# Nanobody variants against Weissella methylenetetrahydrofolate reductase

The target was methylenetetrahydrofolate reductase from Weissella.

Target sequence: MEKTIKYSLEISTPATVGEQEDLIRQLQTLPRDEIEFIAITIGAGGSIELATPVLSFIQLLLECINVPIVPHVTGSHQTQAQVQELLRKLSGMGIQTVLAVRGDGEPNAFGHGDDLIRFIEKTGEFEVLGAAYPEGHPEDDNLQQTIQTVERKRLAGAKALMTQVVMDNHRLYQFQQALKTAQVSMPLIIGVMPYVQRERVIKMIQLTQVTPSPVVQGLLTQTDVNAFKSEGLALTIKQIVDLRKHGYSHIHLFCQNDIAVVSELFQGL

Starting nanobody, numbered sequentially rather than by an antibody scheme: QVQLQESGGGLVQAGGSLRLSCAASGNTFSKYGMGWYRQAPGKEREFVAAINIRGRTTYADSVKGRFTISRDNAKNTVYLQMNSLKPEDTAVYYCASNYGSYWGQGTQVTVSS

The predicted pose of the binder on its target:
Amino acid sequence: MEKTIKYSLEISTPATVGEQEDLIRQLQTLPRDEIEFIAITIGAGGSIELATPVLSFIQLLLECINVPIVPHVTGSHQTQAQVQELLRKLSGMGIQTVLAVRGDGEPNAFGHGDDLIRFIEKTGEFEVLGAAYPEGHPEDDNLQQTIQTVERKRLAGAKALMTQVVMDNHRLYQFQQALKTAQVSMPLIIGVMPYVQRERVIKMIQLTQVTPSPVVQGLLTQTDVNAFKSEGLALTIKQIVDLRKHGYSHIHLFCQNDIAVVSELFQGL
Amino acid sequence: QVQLQESGGGLVQAGGSLRLSCAASGNTFSKYGMGWYRQAPGKEREFVAAINIRGRTTYADSVKGRFTISRDNAKNTVYLQMNSLKPEDTAVYYCASNYGSYWGQGTQVTVSS
């Protein structure tokens, strides 16, 4: 009997309270039994001053949504003291899990992602998720350094790692095999984006430099908006089915607040 | 903003080789992934090969092991080395940047049996 896939969603804080309430209403339509958590970005910088509107939205989510809320925590553009104060506020709101992503912004409170994970673990207040890069972080010289980073995050206390968006499952499987060969045991949450808007897919590739599979590359030649969405949803479903066949049971959806697309995906799965 | 010009197509016997080049105008070449697509008469355009800004390559199954994509950022040029050509490779070959945001006019490749 195959394991049931569980999902998590990534959202960002809408600009207005009306839009925030609309997003919550849409989230409330989803089948809750299949959703492990909702992750939320804190926005550029991550500082307390910039995070206050996001904290208000997190409080609203906690009141209205019955699954765990997982804020991103970054070292970008802040000090360790500022990160500590953010962590204190999140703990006081009842947040139990955070996603630690070092971030690239300077000044940065941490040298490496495992330093941030360790910093959060020292509070004793959170389960900590980290990030993984199956195709290697741009700063990695080789696969061995990529694997060693996963081990450092495991030792720092990460309970699981969420991958950067996967657009070619074969590259994920090579990464998983390398972890197995190195005897590094780390649960992975697989990041997937719905292929529903051509420009968003291209922007994600540009931002992450992940390698789209040949079939995704073929999809990107489709210029009809409706055909792109229809074909792209089918490819997304096929990708998730293939992940399930390979033993993955937790998919994180980079859905960009498009809950209607998440619903459409669930109907096809 | 980006103009792409293919060259190097022609007639070749099965088993032969060709090297396609695509020259890009403008100063944004290094910011984009580059690729090759092809279209045979009466068929839809299909993906052949791509190379991202970090040099990572992807190939369609039908060409894997026979074709090699490369790029030279100093010359603003992407190449497709095509070996062991088959009649089924006959098509107009198009250079594309940014995963099909910009296209060249195409170059004909004809592989005789």

All structures and interface outcomes described here were predicted by computation, and none was measured.

## 1. T58F

With T58F in CDR2, the modelled interface deteriorated sharply. The threonine had rested against target P214, whereas the variant could not be placed reliably on the target. A phenyl ring may have been too bulky for this spot. The starting design remained the current lead.

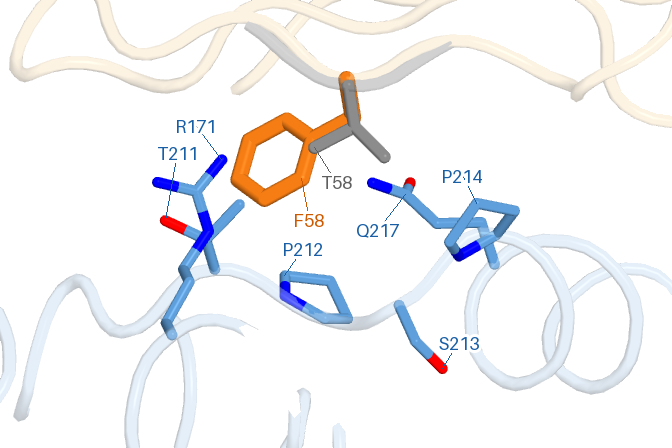
T58F laid onto the earlier pose near target P214 and Q217, with the old side chain gray, the new one orange and target residues blue. Throughout, dashed lines are the polar contacts of just the one model drawn; the text follows the consensus of the predictions, so the two can differ.

## 2. Y32K and R54L

The calculation favored Y32K in CDR1 together with R54L in CDR2. Y32 had only grazed target Q206, and K32 made no lasting contact. L54 lay against target Q209 as the arginine had, suggesting that this contact needed no positive charge. Binder R56 also gained a hydrogen bond to the backbone of target G136. Neither replacement could be credited alone, and both entered the current lead.

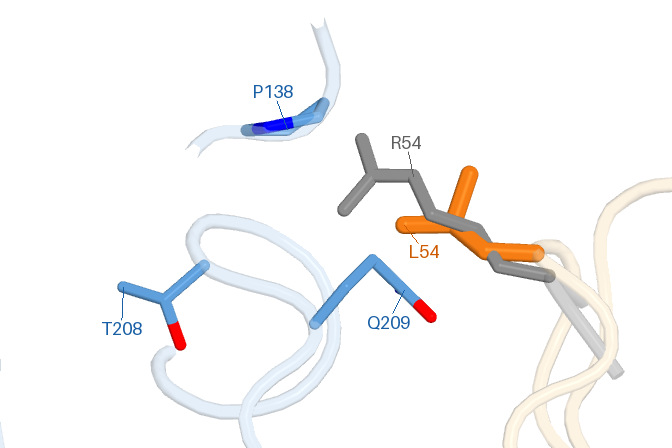
R54L beside target P138, T208 and Q209.

## 3. G33V and S101N

The modelled interface improved with G33V in CDR1 and S101N in CDR3. Position 33 had no persistent target contact before or after, and N101 preserved the serine's hydrogen bond to target R198. Elsewhere, binder T58 gained a hydrogen bond to target Q217. Binder N52, R56 and N98 lost theirs to the target's Q209 backbone, G136 backbone and Q206, respectively. These mixed changes did not readily explain the gain. Both replacements were carried forward.

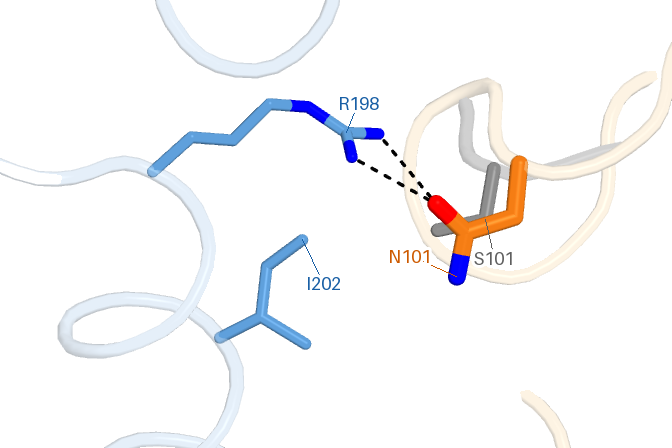
S101N near target R198 and I202.

## 4. L54Y

L54Y was disfavored by the calculation. Tyrosine leaned on target Q209 just as leucine had, so the contacts offered no clear cause. The larger, more rigid ring may have fitted less well there. The current lead kept L54.

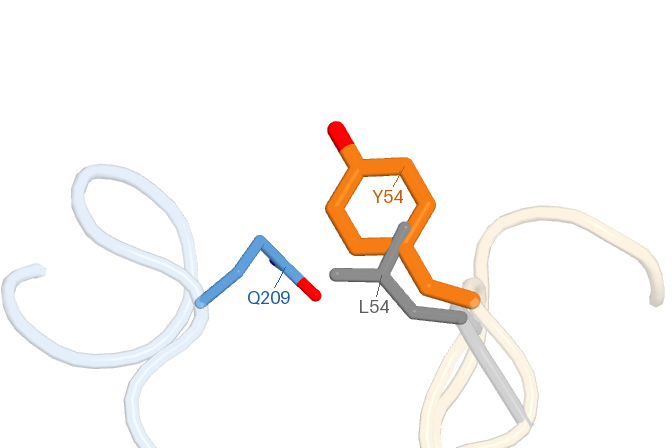
L54Y beside target Q209.

## 5. R56V and Y99R

Combining R56V in CDR2 with Y99R in CDR3 made the modelled interface deteriorate severely, leaving no dependable binding geometry. R56 had formed a salt bridge with target E135 and hydrogen bonds to the backbones of target E135 and Q209. Y99 had nestled among target I202, I205, P212, Q217 and L220, with its backbone hydrogen-bonded to target R198. Valine could not supply the salt bridge, and arginine brought charge to a largely nonpolar patch. Either could explain the loss, and neither was kept.

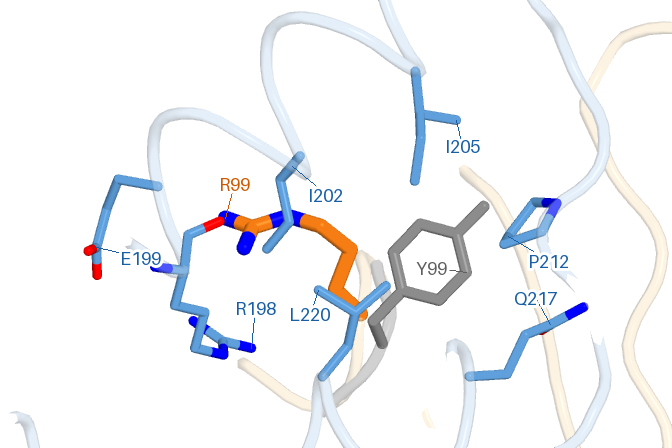
Y99R laid onto the earlier pose among target R198, I202, I205, P212, Q217 and L220.

## 6. L54F and N98S

The calculation disfavored L54F paired with N98S in CDR3. F54 maintained contact with target Q209. N98 had brushed target R198, I202 and Q206, while the shorter serine brushed only R198. The result echoed L54Y, although the ring's effect could not be separated from the serine's. The current lead was unchanged.

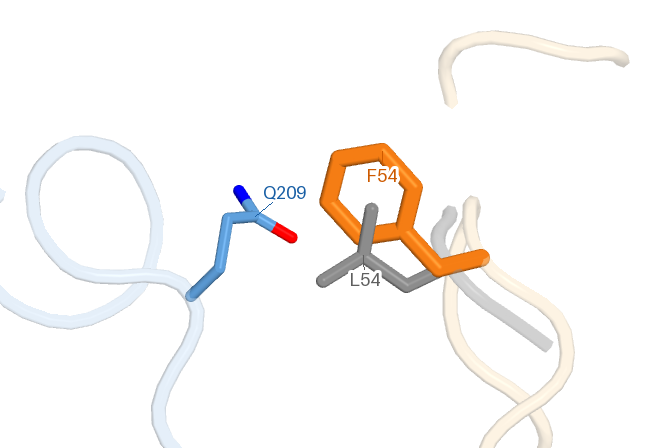
L54F next to target Q209.

## 7. N98Y

N98Y caused a large deterioration in the modelled interface. Where asparagine had made only glancing contacts, tyrosine pressed against target I202 and Q206 and hydrogen-bonded to Q206. However, binder T58 lost its hydrogen bond to target Q217. Accommodating the ring may have shifted the nanobody, so that local gains came at a cost elsewhere. N98 was retained.

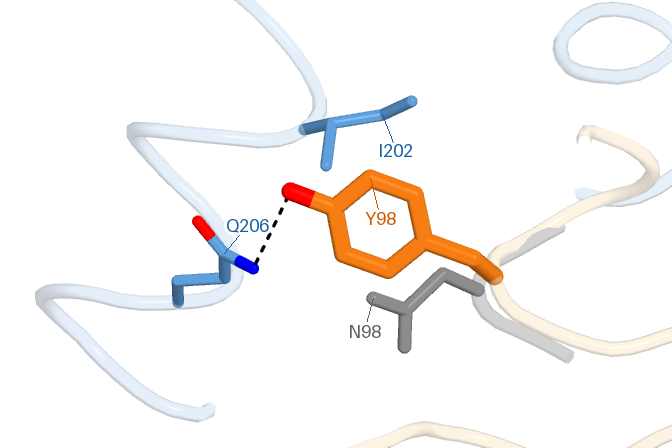
N98Y with target I202 and Q206.

## 8. A50S

A50S in CDR2 was favored by the calculation. Alanine had scarcely reached target Q217, whereas serine formed a hydrogen bond with it. The hydroxyl probably helped by giving the glutamine's amide a polar partner with little added bulk. S50 joined the current lead.

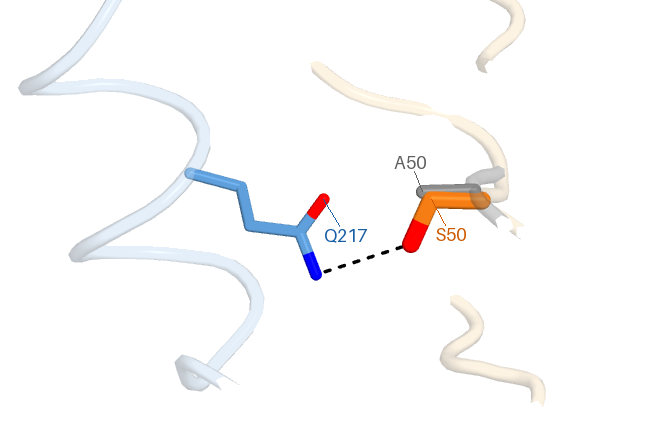
A50S beside target Q217.

## 9. L54H and Y99I

Together, L54H and Y99I were strongly disfavored, and the variant's position on the target became uncertain. L54 had contacted target Q209, and Y99 had covered target I205, P212, Q217 and L220. Isoleucine was hydrophobic but perhaps too short to span that patch, although the histidine could also have been responsible. Both were dropped.

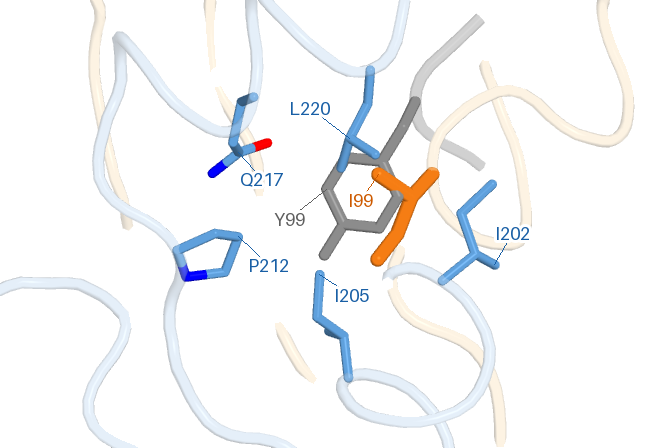
Y99I near target I202, I205, P212, Q217 and L220.

## 10. L54T and R56F

The modelled interface deteriorated greatly under L54T and R56F, and no trustworthy arrangement emerged. Threonine offered less nonpolar surface than leucine for target Q209. Phenylalanine could reproduce neither the arginine's salt bridge to target E135 nor its hydrogen bonds to the target backbone. That loss was a plausible cause, but it was not isolated. The current lead stood.

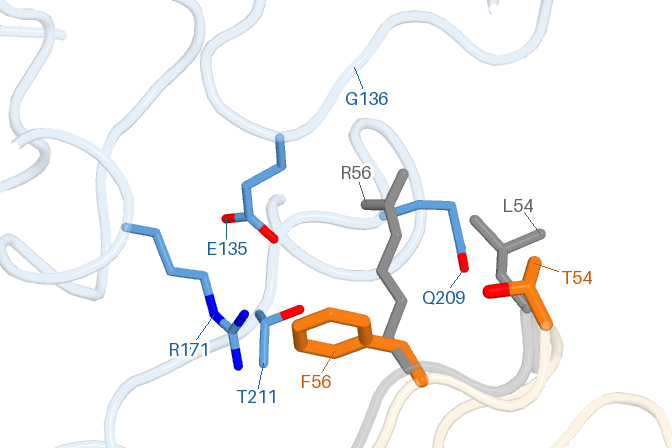
R56F and L54T near target E135, G136, R171, Q209 and T211.

## 11. I53L and Y99F

I53L in CDR2 with Y99F left the modelled interface essentially level. L53 took over the isoleucine's contact with target Q209. F99 kept the backbone hydrogen bond to target R198 and the contacts with I205, P212, Q217 and L220, and also met I202. This suggested that the ring at binder position 99 mattered more than its hydroxyl. Neither replacement was adopted.

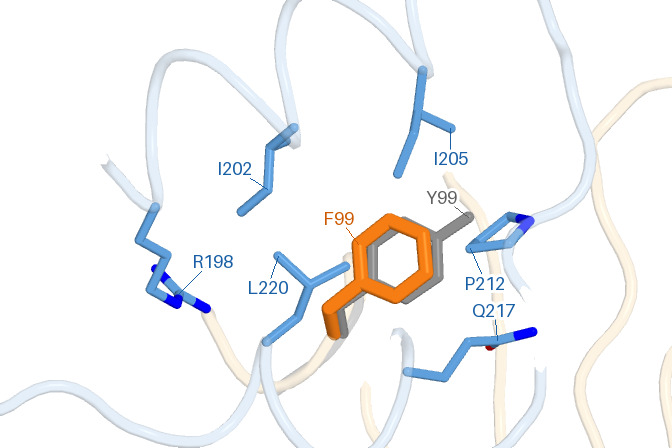
Y99F among target R198, I202, I205, P212, Q217 and L220.

## 12. N52H and R56Y

The CDR2 pair N52H and R56Y was heavily disfavored, and the variant could not be positioned with confidence. N52 had only skimmed target Q209 and T211, while R56 had paired with target E135. Tyrosine could donate a hydrogen bond but lacked the charge for a salt bridge. Crowding by histidine was another possible cause. The current lead kept both original residues.

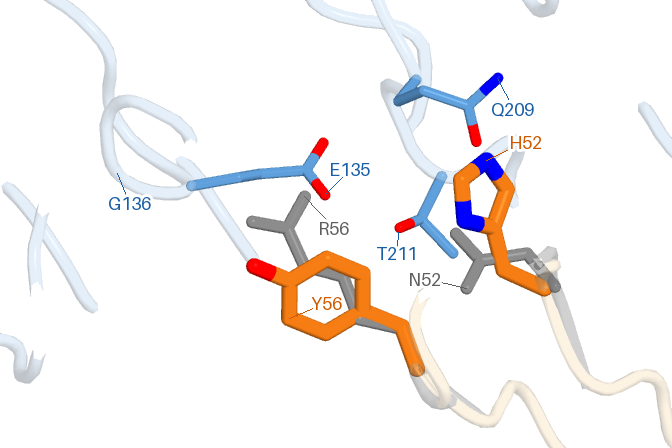
R56Y and N52H laid onto the earlier pose near target E135, G136, Q209 and T211.

## 13. S50K and N101S

With S50K and N101S, the modelled interface deteriorated markedly, and the predicted complex became unreliable. S50 had hydrogen-bonded to target Q217, and N101 to target R198. Serine at 101 had made that same bond in earlier designs, so the lysine was the likelier culprit, being long and charged where alanine and serine had fitted. Neither was carried forward.

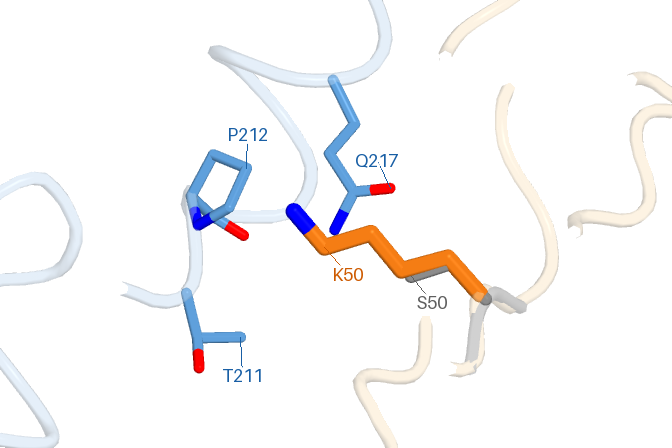
S50K laid onto the earlier pose near target T211, P212 and Q217.

## 14. N52E and G100D

The calculation strongly disfavored N52E combined with G100D in CDR3, and gave no credible placement. N52 had lightly contacted target Q209 and T211, and G100 had just reached target R198. Although aspartate might have paired with that arginine, replacing glycine could have strained the loop. The glutamate, meanwhile, may have lacked a charged partner. Both were set aside.

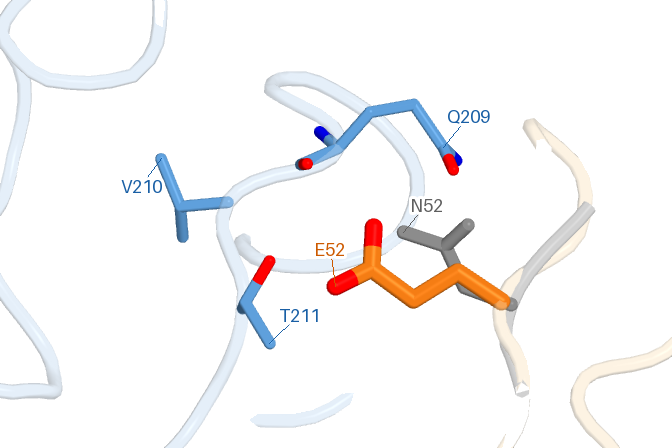
N52E laid onto the earlier pose near target Q209, V210 and T211.

## 15. Y99E

Y99E produced a steep deterioration of the modelled interface, with no well-defined way for the variant to sit on the target. It removed the ring that had lain against target I205, P212, Q217 and L220 and introduced a carboxylate, which would be costly to bury there. This single replacement supported the inference that the patch preferred an aromatic side chain. Y99 stayed.

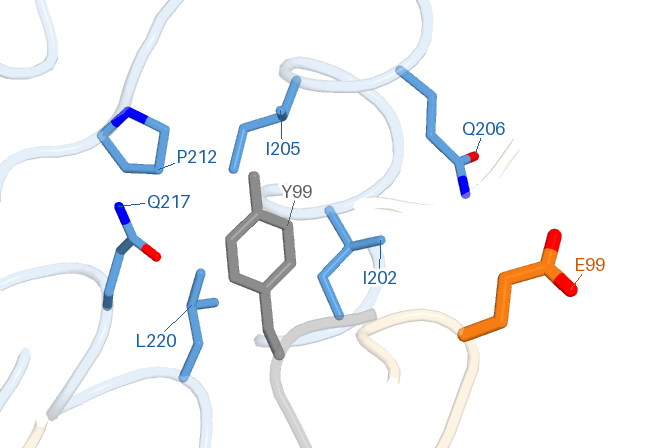
Y99E laid onto the earlier pose among target I202, I205, Q206, P212, Q217 and L220.

## 16. I53T

The calculation was about indifferent to I53T. Isoleucine had rested against target Q209, and threonine hydrogen-bonded to it instead. Glutamine offers both methylene groups and an amide, so one kind of contact may have compensated for the other. The current lead kept I53.

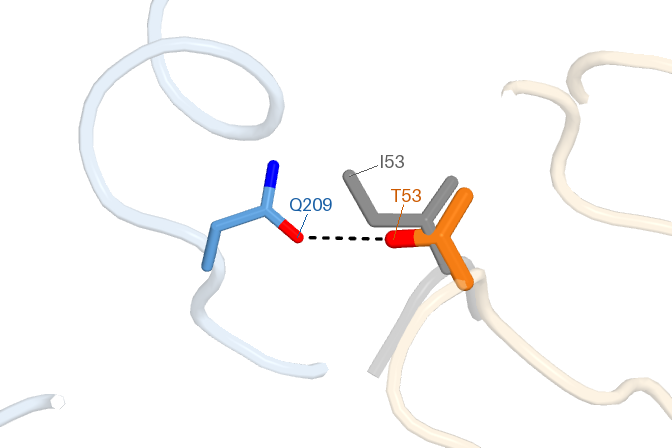
I53T beside target Q209.

## 17. L54N and R56G

The modelled interface deteriorated with L54N and R56G. N54 only grazed target Q209, and G56 made no sustained contact, forfeiting the salt bridge to target E135 and the hydrogen bonds to the target backbone. The decline was smaller than in the other variants that replaced R56, perhaps because glycine introduced nothing that could clash, though the accompanying replacements also differed. Neither replacement was kept.

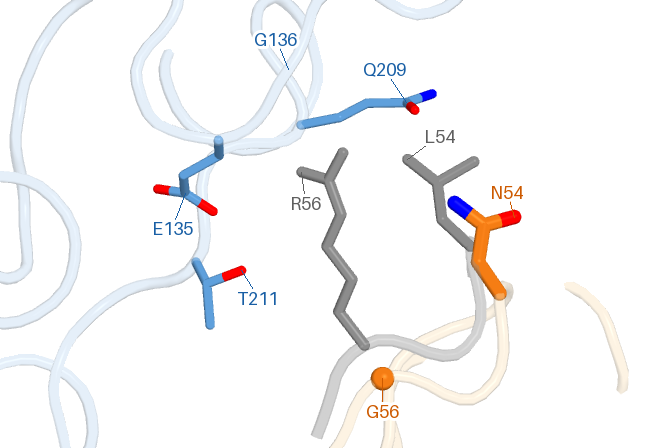
R56G and L54N near target E135, G136, Q209 and T211.

## The resulting design

The best design was variant 8, carrying Y32K, G33V, A50S, R54L and S101N. The calculation strongly favored it over the start and predicted its interface with confidence.

Final sequence: QVQLQESGGGLVQAGGSLRLSCAASGNTFSKKVMGWYRQAPGKEREFVASINILGRTTYADSVKGRFTISRDNAKNTVYLQMNSLKPEDTAVYYCASNYGNYWGQGTQVTVSS

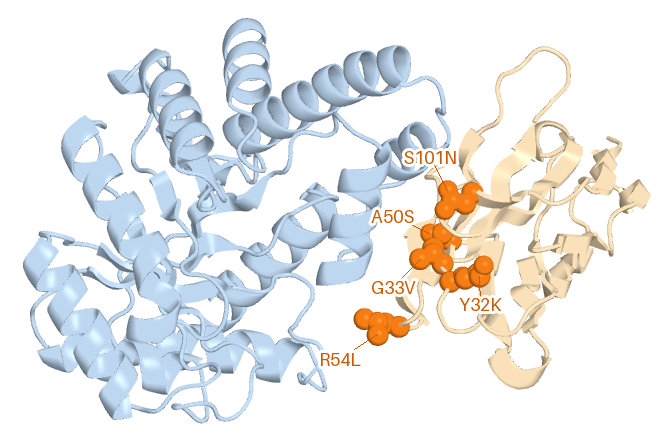
The final complex, with the target pale blue, the nanobody pale orange and side chains that differ from the start as orange spheres.

## What the predictions favored on this target

The predictions favored an aromatic ring at binder position 99, set against target I205, P212, Q217 and L220, with its backbone hydrogen-bonded to R198. They also appeared to favor arginine at 56 opposite target E135. Every variant lacking it fared worse, although it was never replaced alone.

Small polar side chains suited binder positions 50 and 58, where serine and threonine hydrogen-bonded to target Q217. Asparagine or serine at 101 could bond to target R198. Beside target Q209, leucine was preferred at 54, while 53 tolerated isoleucine, leucine or threonine. Binder framework residues Y37, F47 and W103 contacted target P214, Q217 and T221 between them, and the backbone of binder T57 bonded to target R171, but none of these four was varied.

The calculation disfavored aromatic rings at binder positions 54, 58 and 98, and charge at 99. Paired replacements also argued, less firmly, against isoleucine at 99, lysine at 50 and larger side chains at 52 or 100. An added hydrogen bond coincided with improvement at 50, no change at 53 and a large loss at 98, so it seemed to help only when the surrounding fit was preserved.